Minibinder variants against a putative Campylobacter phage repressor

The binder covered a surface of the putative Campylobacter phage repressor where strands and neighboring helices presented aromatic and aliphatic side chains among lysines and aspartates. All structures and effects on binding described here were computed, and none was measured in an experiment.

Target sequence: MPKIDVILDRIYKKLDIKGDADFCKRYDIKPNTLSNWKARNSIPYDKIFEIMKAEKLSLDYIFLGKDISDTQIVKQKGYYITALSHSASAGTSSMVDDVEVYETDKKIFIPETFFRTQMDEKRLRMIQVVGDSMLPKLHSGDWVVLDINDKFLGDGLYVINYNNILMVKMLQFKPSGNIFIKSLNAEYDSYEVESDSQEIFYIVGRVIKTIT

Starting binder, a helical protein of 63 residues: DEYEERLRLATYMGFLAVEDEREKHGKPDRRTVRRIFRRAFKYLNDGDEDAMQVAFRFYLRQQ

This is the structural model for those sequences.
């Protein structure tokens, strides 16, 4: 985190503020208040954000020191991941590589270093776990990140569409050629379907991260 | 767009603020880390609680 002095110096440079006294006068801040911020090395986020919004200052520049010039071409690498809704009634239907999903307007940002391999952002989604069918591994309110793909890619956690509801399940291939759809909580029933079945369930994607 | 920019900045400010706390006061506990991320998201992306919880939990898993 940059120190308050560094943040103020960037603000002063962009707004042609001559020093602390000028800053305090312009924004109606008592000099003792500013002195306390510097002495405690504390950032008054409310006030700084208010000034930056009013003056249309770049957040990247003020907090991260990123220049908006042509030499500042490297952004912090990561993925914007849209959250899915469990049903069409609470989201917007969308097609991702021919897989129907129900998108919300919510997103998160996840730095690329949280993934072991490079991901395709267009296929990354997340969904919140509802209920206790995946205990003890996943609690209600936990999140999973999935890579959208309608193929069975080996045993593991998947998001499936079952009767137009998205849910997290363990899928396991059986020697019989069937797929076993498991809740990790033993209090819930498991199901067995043929791998090529045209049943009321479809694979939406493989879970690649859990956020407990 | 502005929503995405604020989301990214809130996430990275959370990371930087926790590292600053660690440098000053040693490794913070889970509650302190959550409070720091909640503050960053409150001020930088309108207090989006779901995004805050995800960013905060990702940080903890990297530790």
């Amino acid at each position: 985190m940059p120190k308050i002095d560094v943040i103020l110096d960037r603000i002063y440079k962009k707004l042609d503020i001559k020093g602390d006294a000028d800053f305090c006068k312009r924004y109606d801040i008592k000099p003792n208040t500013l002195s306390n911020w510097k002495a405690r090395n504390s950032i008054p986020y409310d006030k700084i954000f208010e000034i930056m919004k009013a003056e249309k200052l770049s957040l990247d520049y003020i907090f991260l020191g990123k220049d908006i010039s042509d030499t500042q071409i490297v952004k912090q690498k990561g993925y914007y991941i849209t959250a899915l809704s469990h049903s069409a009634s609470a989201g917007t239907s969308s097609m991702v590589d021919d897989v129907e999903v129900y998108e919300t307007d919510k997103k998160i940002f996840i730095p690329e270093t949280f993934f072991r391999t490079q991901m395709d952002e267009k296929r990354l989604r997340m969904i919140q776990v509802v209920g206790d069918s995946m205990l003890p591994k996943l609690h209600s309110g936990d999140w999973v990140v999935l890579d959208i793909n309608d193929k069975f890619l080996g045993d593991g956690l998947y998001v499936i569409n079952y009767n137009n509801i998205l849910m997290v399940k363990m899928l396991q291939f059986k020697p019989s050629g069937n797929i076993f759809i498991k809740s990790l909580n033993a209090e819930y029933d498991s199901y067995e379907v043929e791998s090529d079945s045209q049943e009321i369930f479809y694979i939406v994607g493989r879970v690649i991260k859990t956020i407990t | 767009d502005e929503y995405e920019e604020r989301l990214r900045l809130a996430t990275y400010m959370g990371f930087l603020a926790v590292e600053d706390e660690r440098e000053k006061h040693g490794k913070p506990d889970r509650r302190t880390v959550r409070r720091i991320f909640r503050r960053a998201f409150k001020y930088l992306n309108d207090g989006d609680e779901d995004a805050m919880q995800v960013a905060f939990r990702f940080y903890l898993r990297q530790q």

The first design changed tyrosine 12 to serine in the binder's first helix, where the ring had rested against target Gln76, Phe109 and Pro111. Predicted affinity held steady, and the starting binder remained the current lead. Serine hydrogen-bonded to Gln76, perhaps offsetting the lost packing.

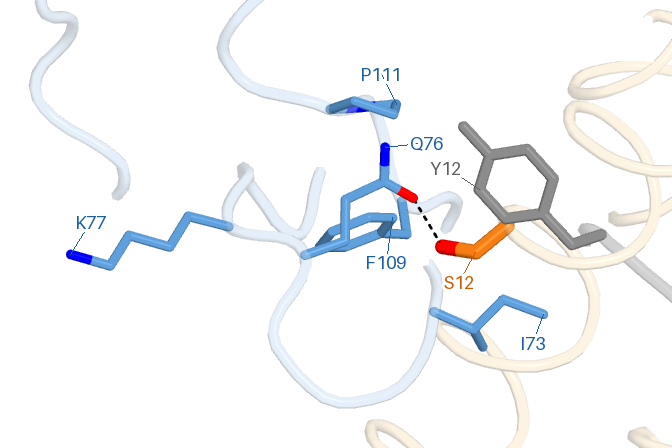
Tyrosine 12 to serine near target Gln76, Phe109 and Pro111, with the old side chain gray, the new one orange and target residues blue. Each close-up shows one of several predicted models, with close polar atoms joined by dashes; the text follows the consensus of the predictions, so the two can differ.

Two first-helix swaps came next, leucine 7 to isoleucine and tyrosine 12 to histidine. The leucine had lain along target Lys107, Ile108 and Phe109, sharing Phe109 with the tyrosine. The pair ranked worse. The binder could not be placed reliably, so no contacts explained the loss.

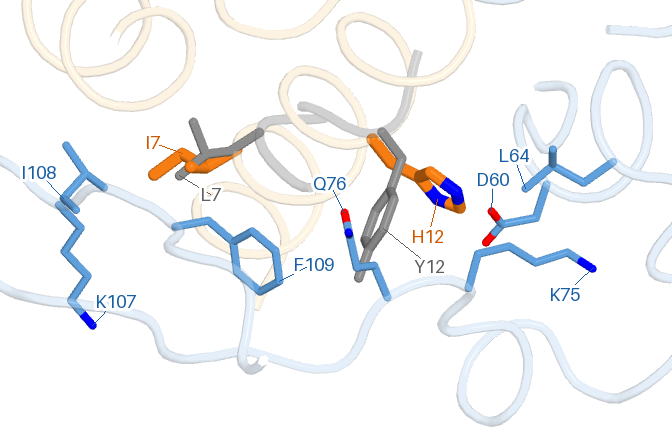
Leucine 7 to isoleucine and tyrosine 12 to histidine, with target Gln76, Lys107 and Phe109.

In the third helix, glutamine 62 to valine replaced a side chain that touched target Phe114. The design ranked about the same and was set aside. Valine found no lasting partner, while binder Arg57 gained a hydrogen bond to the backbone of target Gly141.

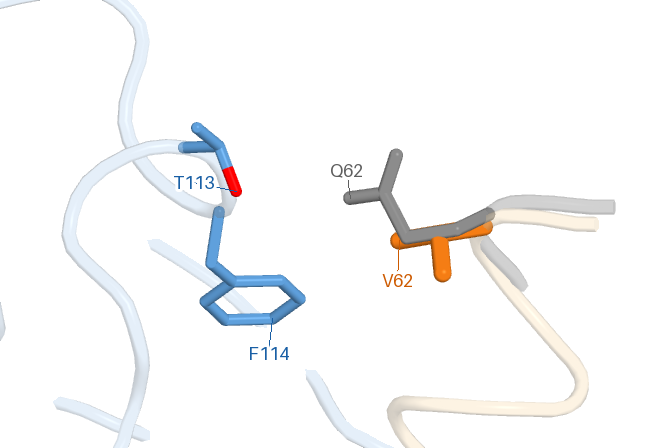
Glutamine 62 to valine beside target Thr113 and Phe114.

Leucine 7 to aspartate altered the residue facing the target strand from Lys107 to Phe109. The swap was expected to reduce affinity. No dependable model of the complex emerged, though a carboxylate may have been costly to bury against this partly nonpolar stretch.

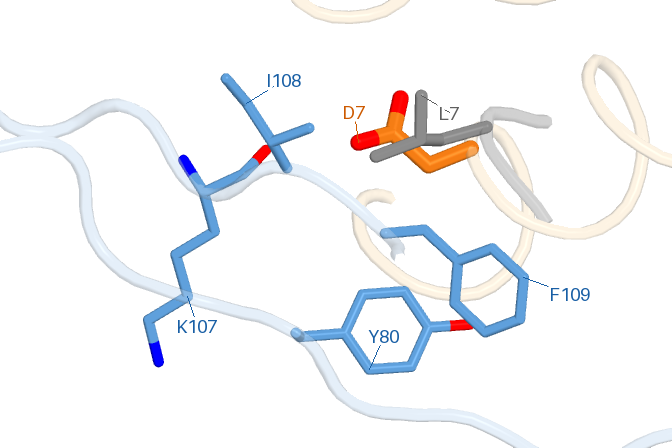
Leucine 7 to aspartate, with target Lys107, Ile108 and Phe109.

Arginine 8 to tyrosine was paired with phenylalanine 15 to valine in the first helix. The arginine had formed a salt bridge with target Asp60 and leaned on Tyr80 and Phe109, while the phenylalanine had met target Pro111 and Phe114. Predicted binding was essentially unchanged, and neither swap was kept. Tyrosine contacted target Lys75, Gln76 and Phe109 and hydrogen-bonded to the Gln76 backbone, possibly compensating for a valine that only grazed the old partners.

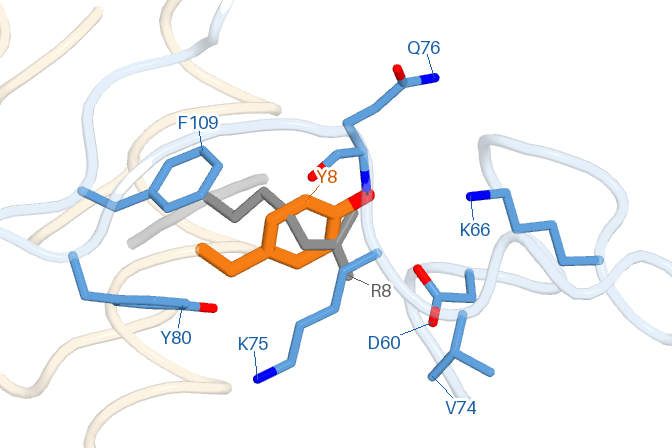
Arginine 8 to tyrosine among target Asp60, Lys75, Gln76 and Phe109.

Another design combined tyrosine 12 to glutamine with lysine 24 to glutamine. The tyrosine had covered target Gln76, Phe109 and Pro111, and the lysine, farther along the same helix, had hydrogen-bonded to the backbone of target Asn41. Predicted affinity rose sharply, making this the current lead. Binder Gln12 touched target Leu64 and hydrogen-bonded to the backbone of Val74 and Gln76, and binder Glu5 gained a salt bridge with target Lys75. Binder Gln24 had no persistent contact. An amide reaching the target backbone was a plausible cause, although neither swap was tested alone.

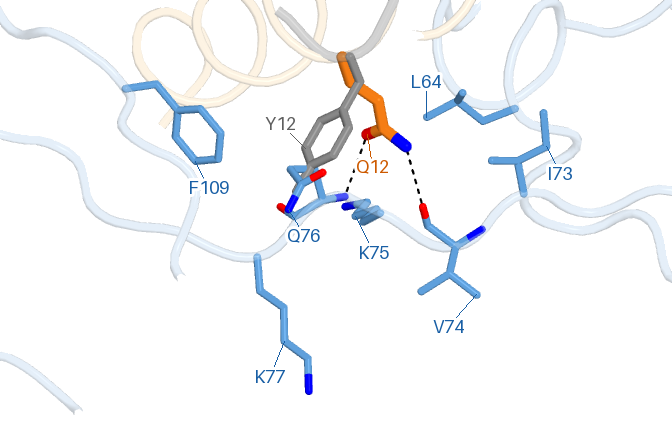
Tyrosine 12 to glutamine near target Leu64, Val74 and Gln76.

In the second helix, tyrosine 43 to leucine replaced a ring lying against target Asp46. The swap was predicted to strengthen binding and joined the current lead. Leucine made no consistent contact in this model, leaving the gain unexplained.

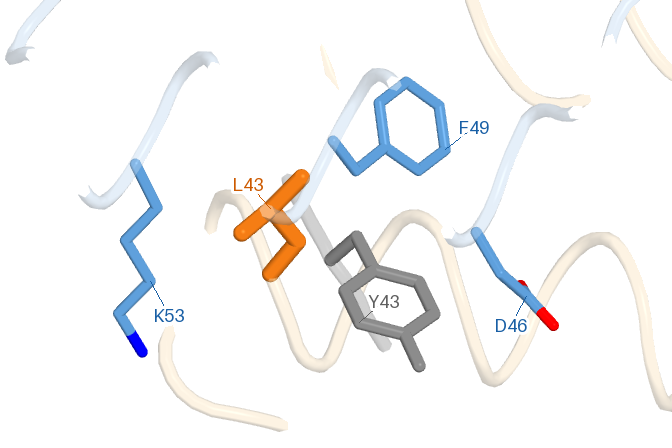
Tyrosine 43 to leucine, with target Asp46, Phe49 and Lys53.

Leucine 7 to valine shortened a side chain that now touched target Lys107. This design ranked far worse. Valine met target Ile108 and Phe109 instead. Its branching next to the backbone, which helices generally tolerate less well, may have been the problem.

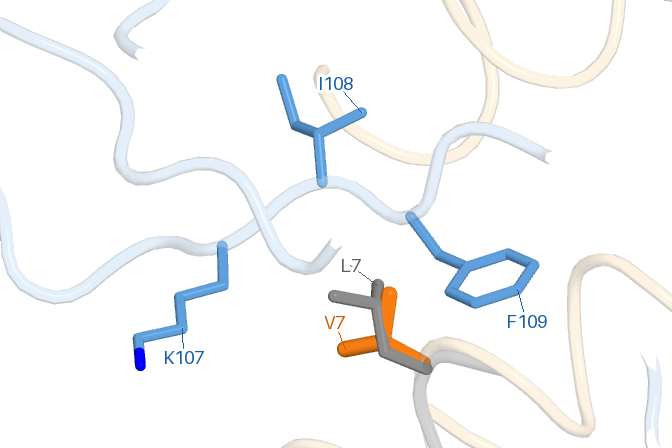
Leucine 7 to valine by target Lys107, Ile108 and Phe109, with the old binder overlaid on the new pose.

Tyrosine 3 to aspartate and leucine 7 to isoleucine were tried together. Both first-helix residues had contacted target Lys107, and the tyrosine had hydrogen-bonded to its backbone. Predicted affinity fell steeply. Aspartate held no stable contact, while isoleucine touched target Lys107 and Phe109. Either the lost hydrogen bond or isoleucine's valine-like branching could have contributed.

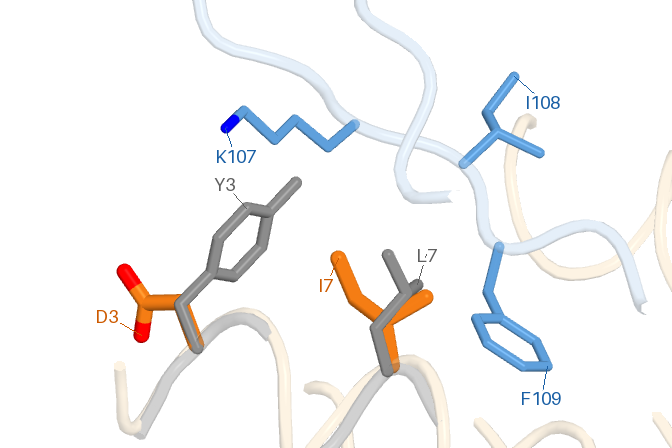
Tyrosine 3 to aspartate and leucine 7 to isoleucine near target Lys107 and Phe109, with the old binder overlaid on the new pose.

Arginine 8 to phenylalanine changed a residue that paired with target Asp60 and lay against Lys75, Gln76, Tyr80 and Phe109. The swap was predicted to weaken binding greatly. The ring retained Gln76, Tyr80 and Phe109 but could not form a salt bridge, and binder Glu5 lost its own with target Lys75. Aromatic packing apparently did not replace those charge pairs.

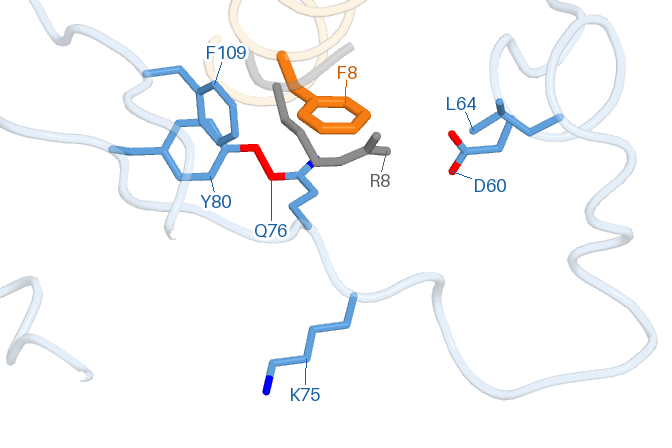
Arginine 8 to phenylalanine among target Asp60, Lys75, Tyr80 and Phe109.

Glutamate 4 to leucine accompanied methionine 13 to leucine, both in the first helix. The glutamate had touched target Tyr80 and formed a salt bridge with Lys107, and the methionine had nestled against target Phe63 and Leu64. The combination ranked much worse. Binder Leu4 kept its neighbors without the charge pair, Leu13 only brushed target Phe63, and binder Arg8 lost its bridge to target Asp60. The cost could not be assigned to one swap.

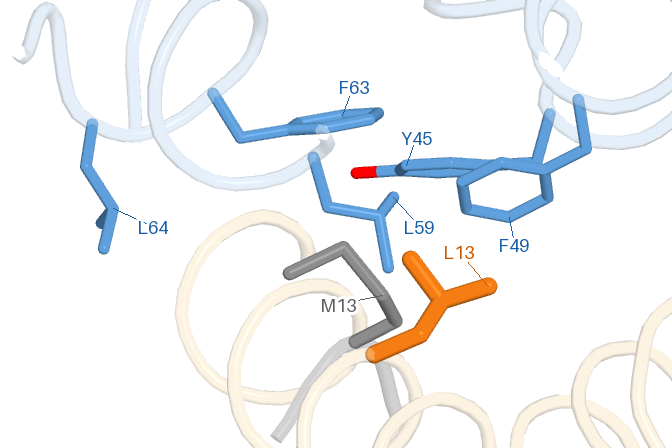
Methionine 13 to leucine near target Leu59, Phe63 and Leu64.

Aspartate 20 to proline changed a first-helix residue with no regular target partner. A large drop in predicted affinity followed. Proline reached target Pro2 and Phe63, but the binder shifted and its Arg8 lost the bridge to target Asp60. Lacking a backbone amide hydrogen, proline probably distorted the helix.

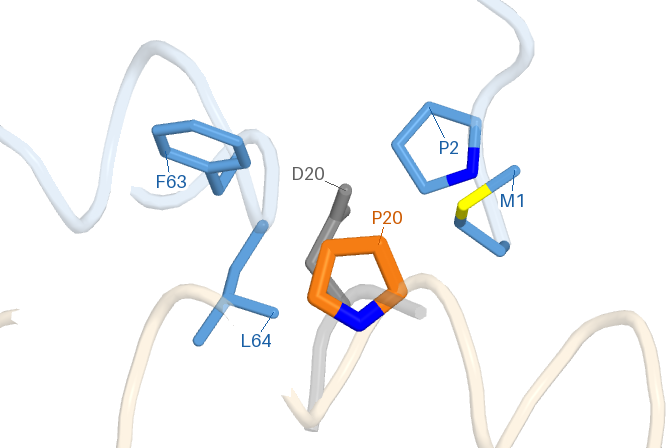
Aspartate 20 to proline near target Pro2 and Phe63, with the old binder overlaid on the new pose.

Arginine 8 to tyrosine returned alongside aspartate 20 to lysine, replacing the partner of target Asp60 and a residue without settled contacts. The pair was expected to reduce affinity substantially. Tyrosine hydrogen-bonded to target Asp60 and the Gln76 backbone, while lysine skimmed target Met1 and Pro2. Binder Glu5 again lost its bridge to target Lys75. Since this tyrosine had been tolerated in an earlier pairing, the lysine or the changed background may have mattered.

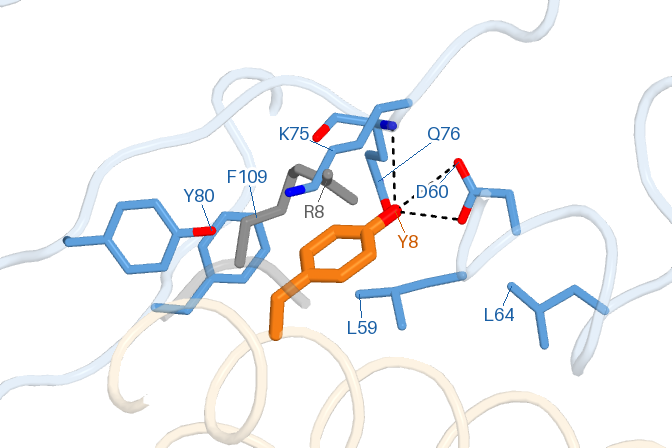
Arginine 8 to tyrosine among target Leu59, Asp60, Lys75 and Gln76.

Tyrosine 3 to arginine replaced the ring that lay on target Lys107 and bonded to its backbone. The swap was predicted to diminish binding. Arginine hydrogen-bonded to the backbone of target Asp105 instead, seemingly a poor trade for the hold on Lys107.

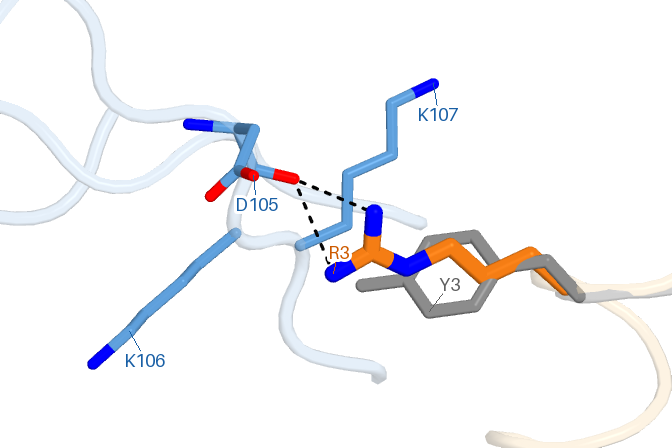
Tyrosine 3 to arginine by target Asp105 and Lys107, with the old binder overlaid on the new pose.

In the third helix, phenylalanine 58 to valine replaced a ring touching target Pro111 and Phe114. This design ranked better and became the current lead. Valine kept the Phe114 contact, and binder Gln62 gained hydrogen bonds to the side chain and backbone of target Thr113. The smaller residue may have let the helix end settle closer.

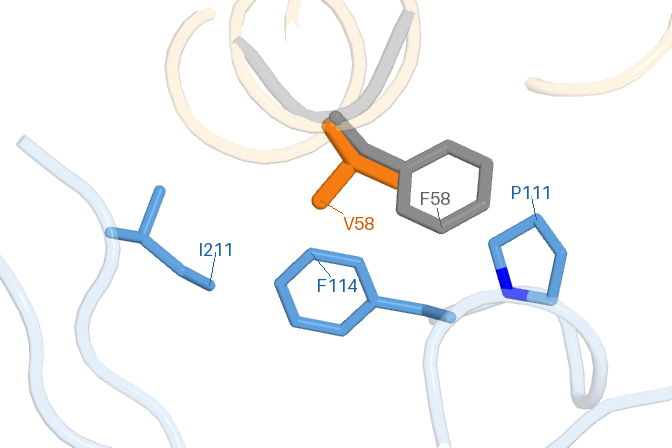
Phenylalanine 58 to valine near target Pro111 and Phe114, with the old binder overlaid on the new pose.

Glutamate 2 to asparagine was combined with leucine 43 to histidine. The glutamate had sat near the like-charged target Asp46, and the leucine by now touched target Met1 and Tyr45. Predicted affinity stayed about level, so the current lead stood. Asparagine met target Leu59, and histidine retained only Tyr45. Relief of repulsion may have balanced the lost contacts.

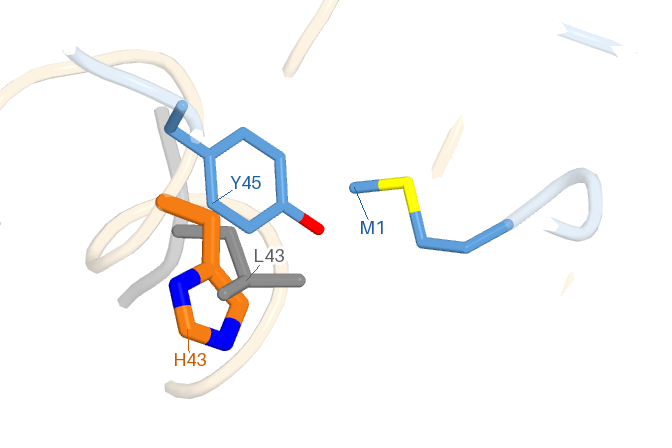
Leucine 43 to histidine beside target Met1 and Tyr45.

The best design overall carried tyrosine 12 to glutamine, lysine 24 to glutamine, tyrosine 43 to leucine and phenylalanine 58 to valine. It ranked far better than the start, with a confidently modelled interface.

Final sequence: DEYEERLRLATQMGFLAVEDEREQHGKPDRRTVRRIFRRAFKLLNDGDEDAMQVAFRVYLRQQ

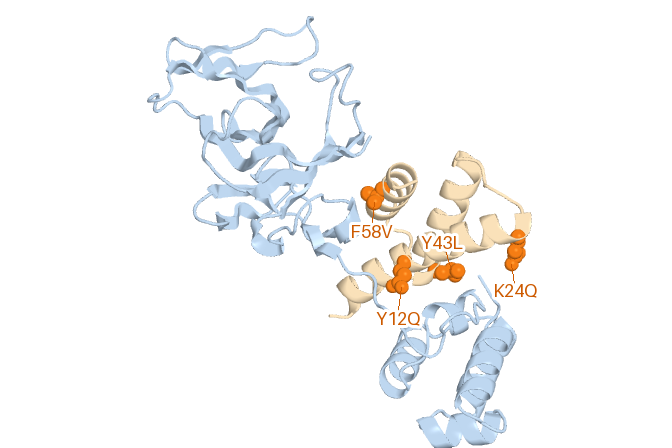
The final complex, with the target pale blue, the binder pale orange and side chains that differ from the start as orange spheres.

The predictions favored a binder that gripped mainly through its first and third helices. In the first, they favored Tyr3, Glu4 and Leu7 around target Lys107, an acidic Glu5 opposite target Lys75, and Arg8 over target Tyr80 and Phe109. The best designs also placed the amide of Gln12 at the backbone of target Val74 and Gln76, and a long, nonpolar Met13 against target Phe63 and Leu64. Smaller aliphatic residues were preferred to the original aromatics at binder positions 43 and 58. In the third helix, Gln62 bonded to target Thr113, Val54 filled a nonpolar patch around target Trp143, and Asp50 and Arg57 paired with target Lys106 and Asp142, although positions 50, 54 and 57 were never varied. The predictions disfavored valine or aspartate at binder position 7, arginine at 3, phenylalanine at 8 and proline at 20. Isoleucine at 7, aspartate at 3, lysine at 20 and leucine at 4 and 13 also fared poorly, but were tried only in pairs.